# Edits to a nanobody designed against a SmpA/OmlA domain protein

The target was the lipoprotein SmpA/OmlA domain-containing protein from Methylococcales.

Target sequence: MLGLSGCSGGEADIGDLKSSIGMSKEEVEARFGKPQSSILEASIDHPGGYWVYKVKSGASCKLRFDLPPRVIGADC

Starting nanobody, numbered sequentially: QVQLQESGGGLVQAGGSLRLSCAVSGIIFSTYNMYWYRQAPGKQRELVAIIRTDGIALYADSAKGRFTISRDNTKNTVYLQMDNLKPEDTAVYYCNAGLGYTRYWGQGTQVTVSS

The two are predicted to dock like this:
Amino acid sequence: MLGLSGCSGGEADIGDLKSSIGMSKEEVEARFGKPQSSILEASIDHPGGYWVYKVKSGASCKLRFDLPPRVIGADC
Amino acid sequence: QVQLQESGGGLVQAGGSLRLSCAVSGIIFSTYNMYWYRQAPGKQRELVAIIRTDGIALYADSAKGRFTISRDNTKNTVYLQMDNLKPEDTAVYYCNAGLGYTRYWGQGTQVTVSS
Repeated sequence: MLGLSGCSGGEADIGDLKSSIGMSKEEVEARFGKPQSSILEASIDHPGGYWVYKVKSGASCKLRFDLPPRVIGADC
Repeated sequence: QVQLQESGGGLVQAGGSLRLSCAVSGIIFSTYNMYWYRQAPGKQRELVAIIRTDGIALYADSAKGRFTISRDNTKNTVYLQMDNLKPEDTAVYYCNAGLGYTRYWGQGTQVTVSS
């Protein structure tokens, strides 16, 4: 019985994404795959924009980025 | 080669004003959001203000009402007008240009506000 599957986007859980603080956009994409959507609009709360990931539970999580673009928060 | 060069820093007494400039070369300036950050000794770097490509200015709470960010796309320059300066505004001020994943930093200019 093989339960092994490849790493790809959409298989992360909330805990995985919340542990991504400090990761670059390249590191996030390598670990979790491409985001479901990417918002480049700068704001005080996300100076480098944010990415949206849909996690295993079906919830959506926003990964907010600073400059240089590293994760500063995950809002699920 | 991309270059961001801040100027206009210095020593000023509390209540005074300074105008910072950041001259930018090597990019299509009008396509970049421009940012001012600052870092005081022993503290984390913090965002002060953003001027977006659409001209919308955004400010941290510490800057609202005292600082004004602006840009001149014909001179490839972003400005930070700082009024009613306080000792807690003492920091190295950095400009930053951002477009998508691309980020460029200046080397910073020292602002020192004496009481």

All structures and binding effects described here were predicted by computation rather than measured in a laboratory.

## Trial 1: N96G

The N96G substitution enhanced predicted affinity over the starting design, and this variant became the template for further edits. In CDR3, both asparagine and glycine only grazed target L67, but contacts shifted elsewhere. Binder Y37 gained a hydrogen bond to the L67 backbone, binder I50 reached target P47, and binder R52 reached target A42. Binder Y35 lost its contact with A42, while binder R103 no longer lay near the like-charged target K25. Removing the side chain may have let the surrounding surface settle more favorably.

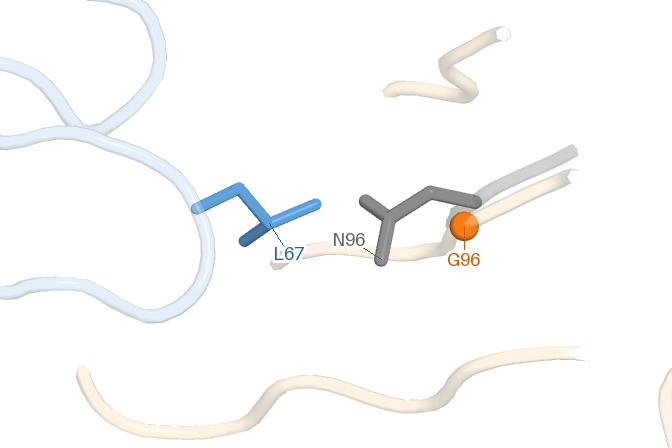
N96G beside target L67, with the old side chain in gray, the new residue in orange and the target in blue. Throughout, dashed lines are the polar contacts of just the one model drawn; the text follows the consensus of the predictions, so the two can differ.

## Trial 2: R52H + Y59I

With R52H + Y59I, modelled affinity worsened greatly, and the pair was discarded. In the template's CDR2, R52 lay against target E41 and A42 and formed a salt bridge with E41, whereas Y59 only brushed target I44. The variant could not be placed reliably. Histidine, shorter and mostly uncharged, would probably not sustain the salt bridge, although the two edits were not tested separately.

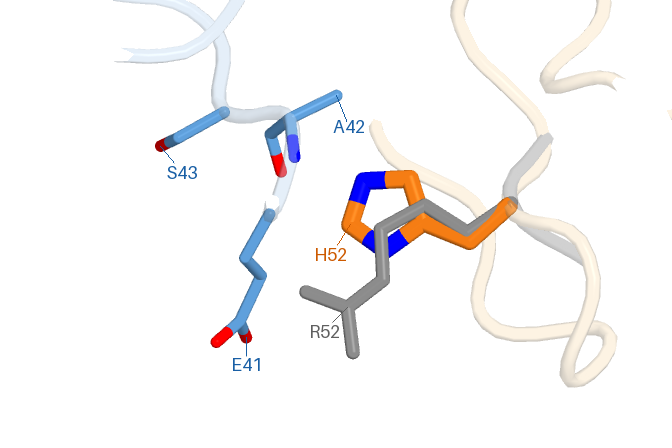
R52H, overlaid on the template's pose, with target E41, A42 and S43.

## Trial 3: L58Y

The L58Y change appeared to hurt predicted binding severely and was not kept. L58 in CDR2 had rested on target S43 and I44, and no dependable binding mode emerged with tyrosine. A compact aliphatic side chain may fit this target loop better than a larger ring with a polar tip.

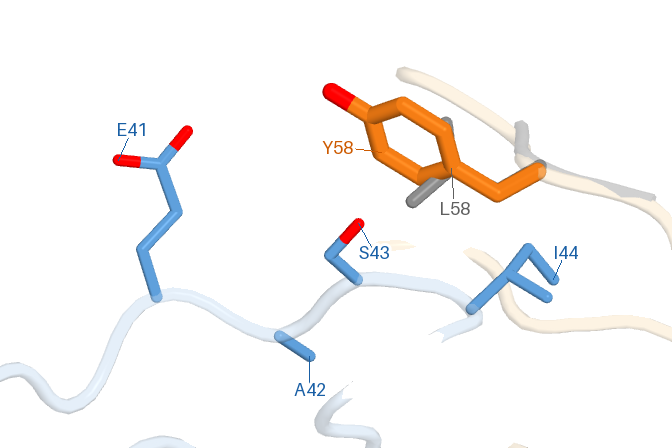
L58Y, overlaid on the template's pose, with target residues E41 to I44.

## Trial 4: Y101L

Y101L, compared with the template, was predicted to reduce affinity and was dropped. Y101 in CDR3 had contacted target K25, E26 and W51 and formed a hydrogen bond with E29 in the target helix. The variant's placement was uncertain, but leucine lacks both the flat ring and the hydroxyl, which plausibly explained the loss.

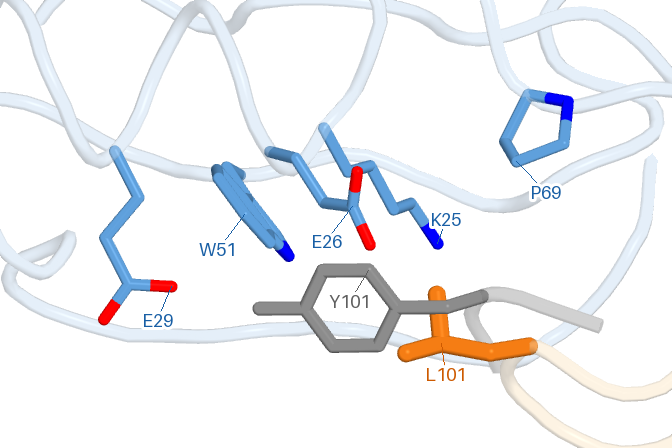
Y101L with target K25, E26, E29, W51 and P69.

## Trial 5: Y35L + G100Q

The Y35L + G100Q substitutions sharply reduced computed affinity and were rejected. Y35 in CDR1 had lain against target P47 and L67 and hydrogen-bonded to the P47 backbone, while the backbone of G100 in CDR3 bonded to target K25. The variant gave no well-defined complex. Leucine cannot replace the tyrosine's hydrogen bond, and glutamine may have restricted a loop shape that glycine allowed, so either edit could have been responsible.

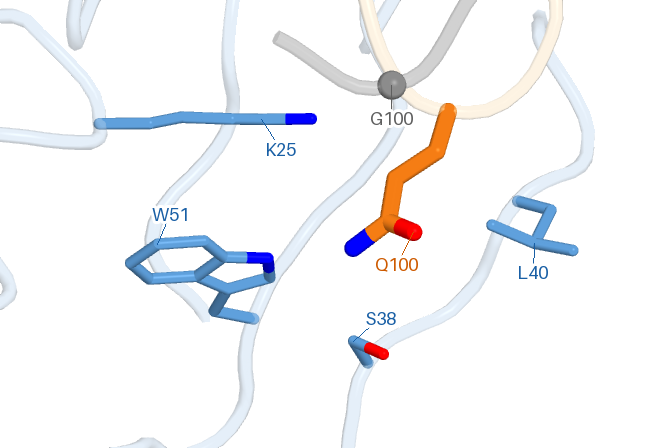
G100Q with target K25, S38, L40 and W51.

## Trial 6: I50L + A97F

After I50L + A97F, predicted affinity was far lower, and the template stayed unchanged. I50 in CDR2 had spanned target A42, S43, I44 and P47, whereas A97 in CDR3 scarcely reached target L67. No reliable pose was obtained. Altered branching at position 50 or added bulk at position 97 might have spoiled the fit, but the trial did not distinguish them.

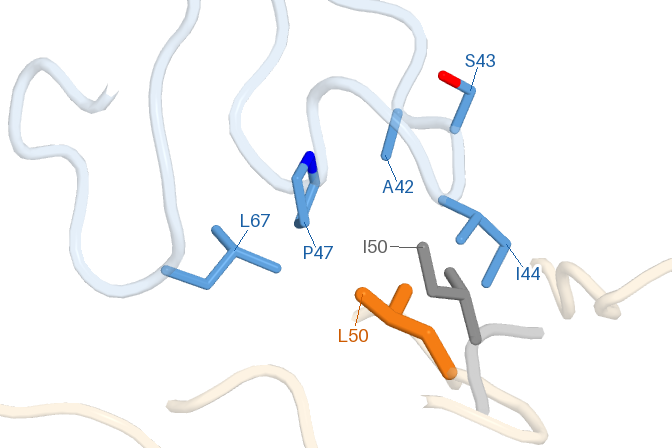
I50L with target A42, S43, I44, P47 and L67.

## Trial 7: G98N + R103Q

The G98N + R103Q change in CDR3 seemed to help modelled binding, and both edits entered the template. N98 rested against target L67, which glycine had hardly reached. R103 had formed a salt bridge with target E26 and contacted L67, P68 and P69, of which Q103 kept only P68. The hydrogen bond from binder G100 to target K25 also disappeared. Better packing at position 98 may have outweighed these losses, though neither edit could be credited alone.

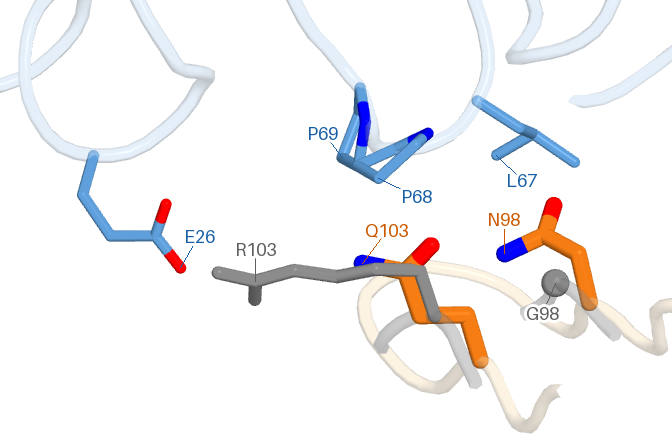
G98N and R103Q with target E26, L67, P68 and P69.

## Trial 8: Q103Y

Relative to the new template, Q103Y was predicted to enhance affinity and was carried forward. Where glutamine had touched only target P68, tyrosine covered L67, P68 and P69, and the backbone of binder G100 regained its bond to target K25. Aromatic rings often stack well on proline, which probably suited this nonpolar stretch of target loop.

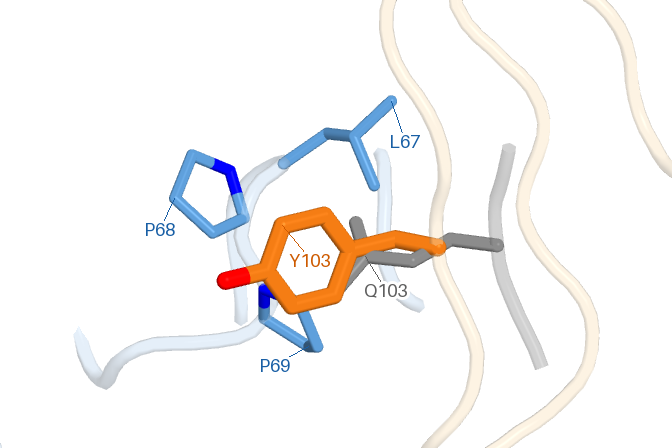
Q103Y with target L67, P68 and P69.

## Trial 9: Y101L

The Y101L substitution, repeated on the updated template, again reduced predicted affinity and was not retained. Leucine stayed against target K25 but lost E26, W51 and the hydrogen bond to E29. Binder R52 also parted from target A42, and binder G100 lost its bond to K25. Hydrophobic character alone apparently could not replace the tyrosine.

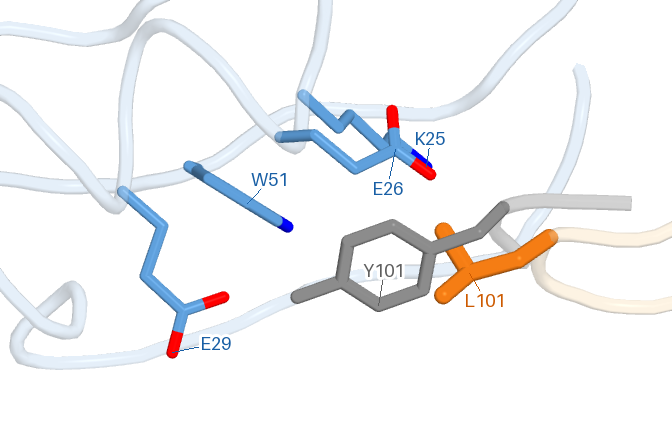
Y101L with target K25, E26, E29 and W51.

## Trial 10: Y101G

With Y101G, computed affinity worsened, so tyrosine was kept. Glycine held no persistent contact with the target, giving up K25, E26, E29 and W51. Binder L58 lost target S43, and the bond between binder G100 and K25 was again absent. This supported the inference that the Y101 side chain anchored CDR3 to the target helix.

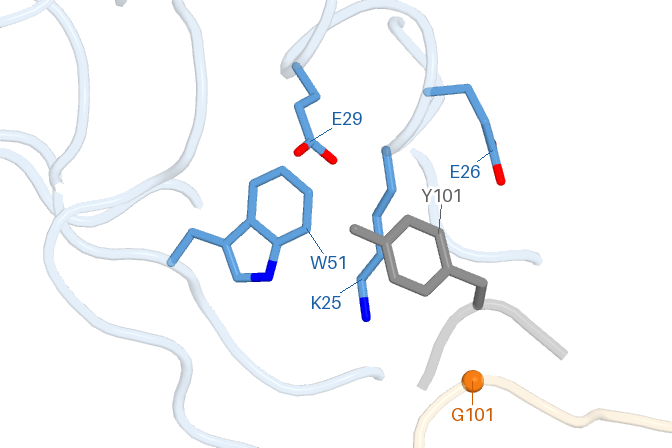
Y101G with target K25, E26, E29 and W51.

## Trial 11: I50H + Y101L

The I50H + Y101L change appeared to hurt predicted binding badly and was set aside. The variant had no trustworthy pose from which to read contacts. Y101L alone had cost less on the same template, suggesting that I50H added to the damage. A polar, planar histidine may have been a poor substitute for isoleucine against target A42, S43, I44 and P47.

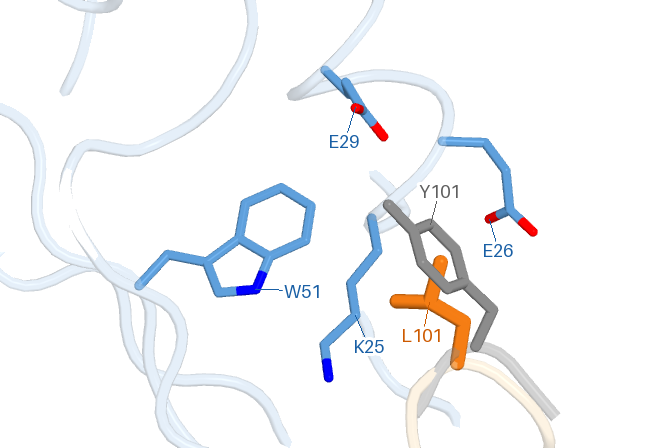
Y101L, overlaid on the template's pose, with target K25, E26, E29 and W51.

## Trial 12: N33W

N33W was predicted to reduce affinity greatly compared with the template and was rejected. N33 in CDR1 had only skimmed target L40 and A42, whereas tryptophan pressed against E41 and A42. Meanwhile, binder R52 lost A42 and binder G100 lost its bond to target K25. The large indole may have made its own contacts by disturbing the existing fit.

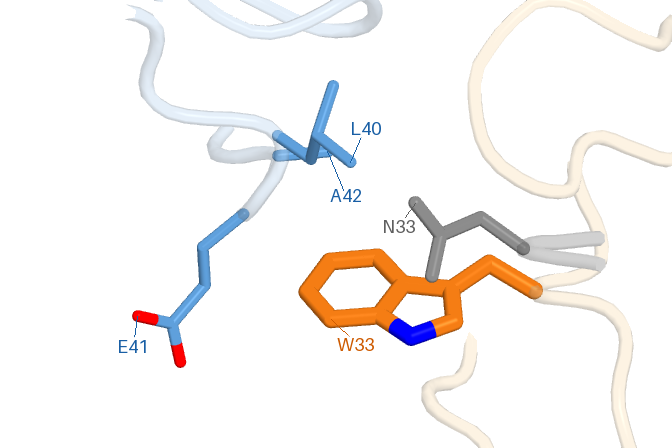
N33W with target L40, E41 and A42.

## Trial 13: L58F + Y103R

The L58F + Y103R substitutions strongly reduced modelled affinity, and neither was kept. They replaced the leucine on target S43 and I44 and the tyrosine on target L67, P68 and P69, leaving the binding mode unresolved. Earlier templates had adopted a defined pose with R103, whereas L58Y had not. This cast suspicion on an aromatic ring at position 58 without isolating its effect.

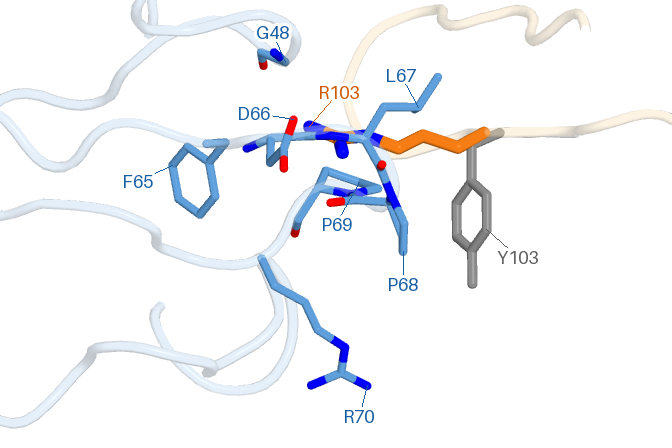
Y103R, overlaid on the template's pose, with target G48 and residues F65 to R70.

## Trial 14: Y59F + Y101I

Following Y59F + Y101I, predicted affinity fell, and the template was retained. Binder position 59 remained at the fringe of target I44 with either ring. I101, like leucine before it, kept target K25 but lost E26, W51 and the bond to E29. Position 101 was therefore the likelier cause, although a contribution from Y59F was not excluded.

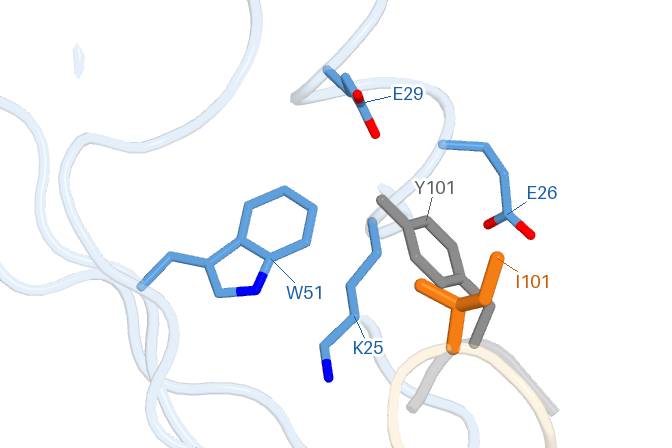
Y101I with target K25, E26, E29 and W51.

## Trial 15: N98I

The N98I change seemed to hurt computed binding and was discarded. Isoleucine preserved the asparagine's contact with target L67 and added one with P69, so the contacts did not explain the result. A beta-branched residue may have suited the CDR3 backbone less well.

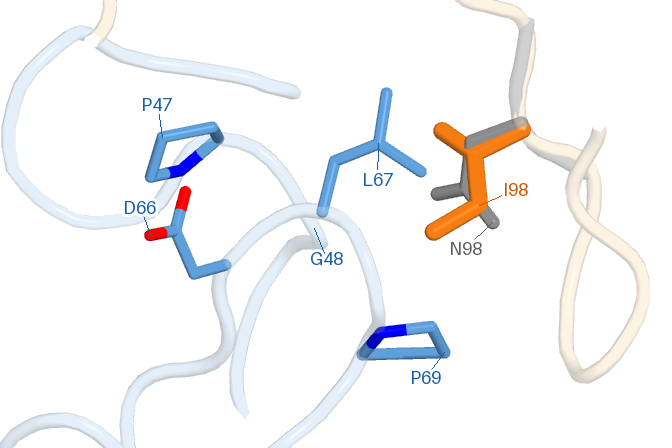
N98I with target P47, G48, D66, L67 and P69.

## Trial 16: Y103I

Y103I, compared with the template, was predicted to reduce affinity and was not adopted. Isoleucine retained target L67 and P68 but fell short of P69. Binder Y37 lost its hydrogen bond to target D66 and its packing against L67, and binder R52 lost target A42. The broader tyrosine ring may have both covered the proline pair and helped to position the neighboring framework.

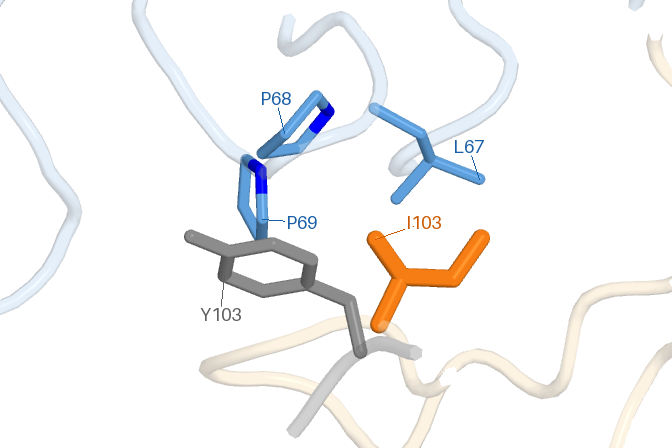
Y103I with target L67, P68 and P69.

## N96G + G98N + R103Y

The best design was the template established in trial 8, carrying N96G + G98N + R103Y. Its predicted binding was far better than that of the starting nanobody, and its interface was modelled with moderate confidence.

Final sequence: QVQLQESGGGLVQAGGSLRLSCAVSGIIFSTYNMYWYRQAPGKQRELVAIIRTDGIALYADSAKGRFTISRDNTKNTVYLQMDNLKPEDTAVYYCGANLGYTYYWGQGTQVTVSS

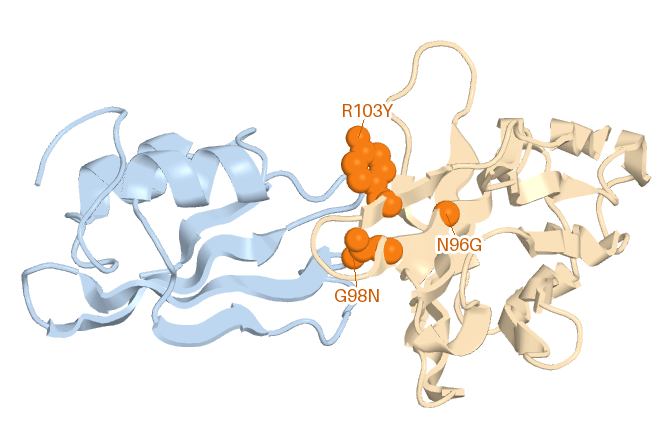
The whole complex, with the target in pale blue, the binder in pale orange and N96G, G98N and R103Y as orange spheres.

The predictions favored a binder that engaged three parts of this target. At the target loop from D66 to P69, they favored broad aromatic packing from binder Y103 and W105, hydrogen bonds from Y37, and asparagine over isoleucine at position 98, with glycine at nearby position 96. At the target loop from E41 to P47, they favored aliphatic side chains at binder L47, I50 and L58, a positive R52 opposite target E41, and binder Y35 bonded to the P47 backbone. At the target helix and W51, they favored binder Y101, supplying both a ring and a hydrogen bond to target E29, with binder G100 bonded to target K25.

The predictions disfavored aliphatic residues or glycine at binder position 101, tryptophan at 33 and an aromatic ring at 58. Replacements of binder Y35, I50 and R52 also fared poorly, though they were tried only in pairs with other edits. Additional contacts at the edited residue were not enough to improve predicted binding, as N33W and N98I showed.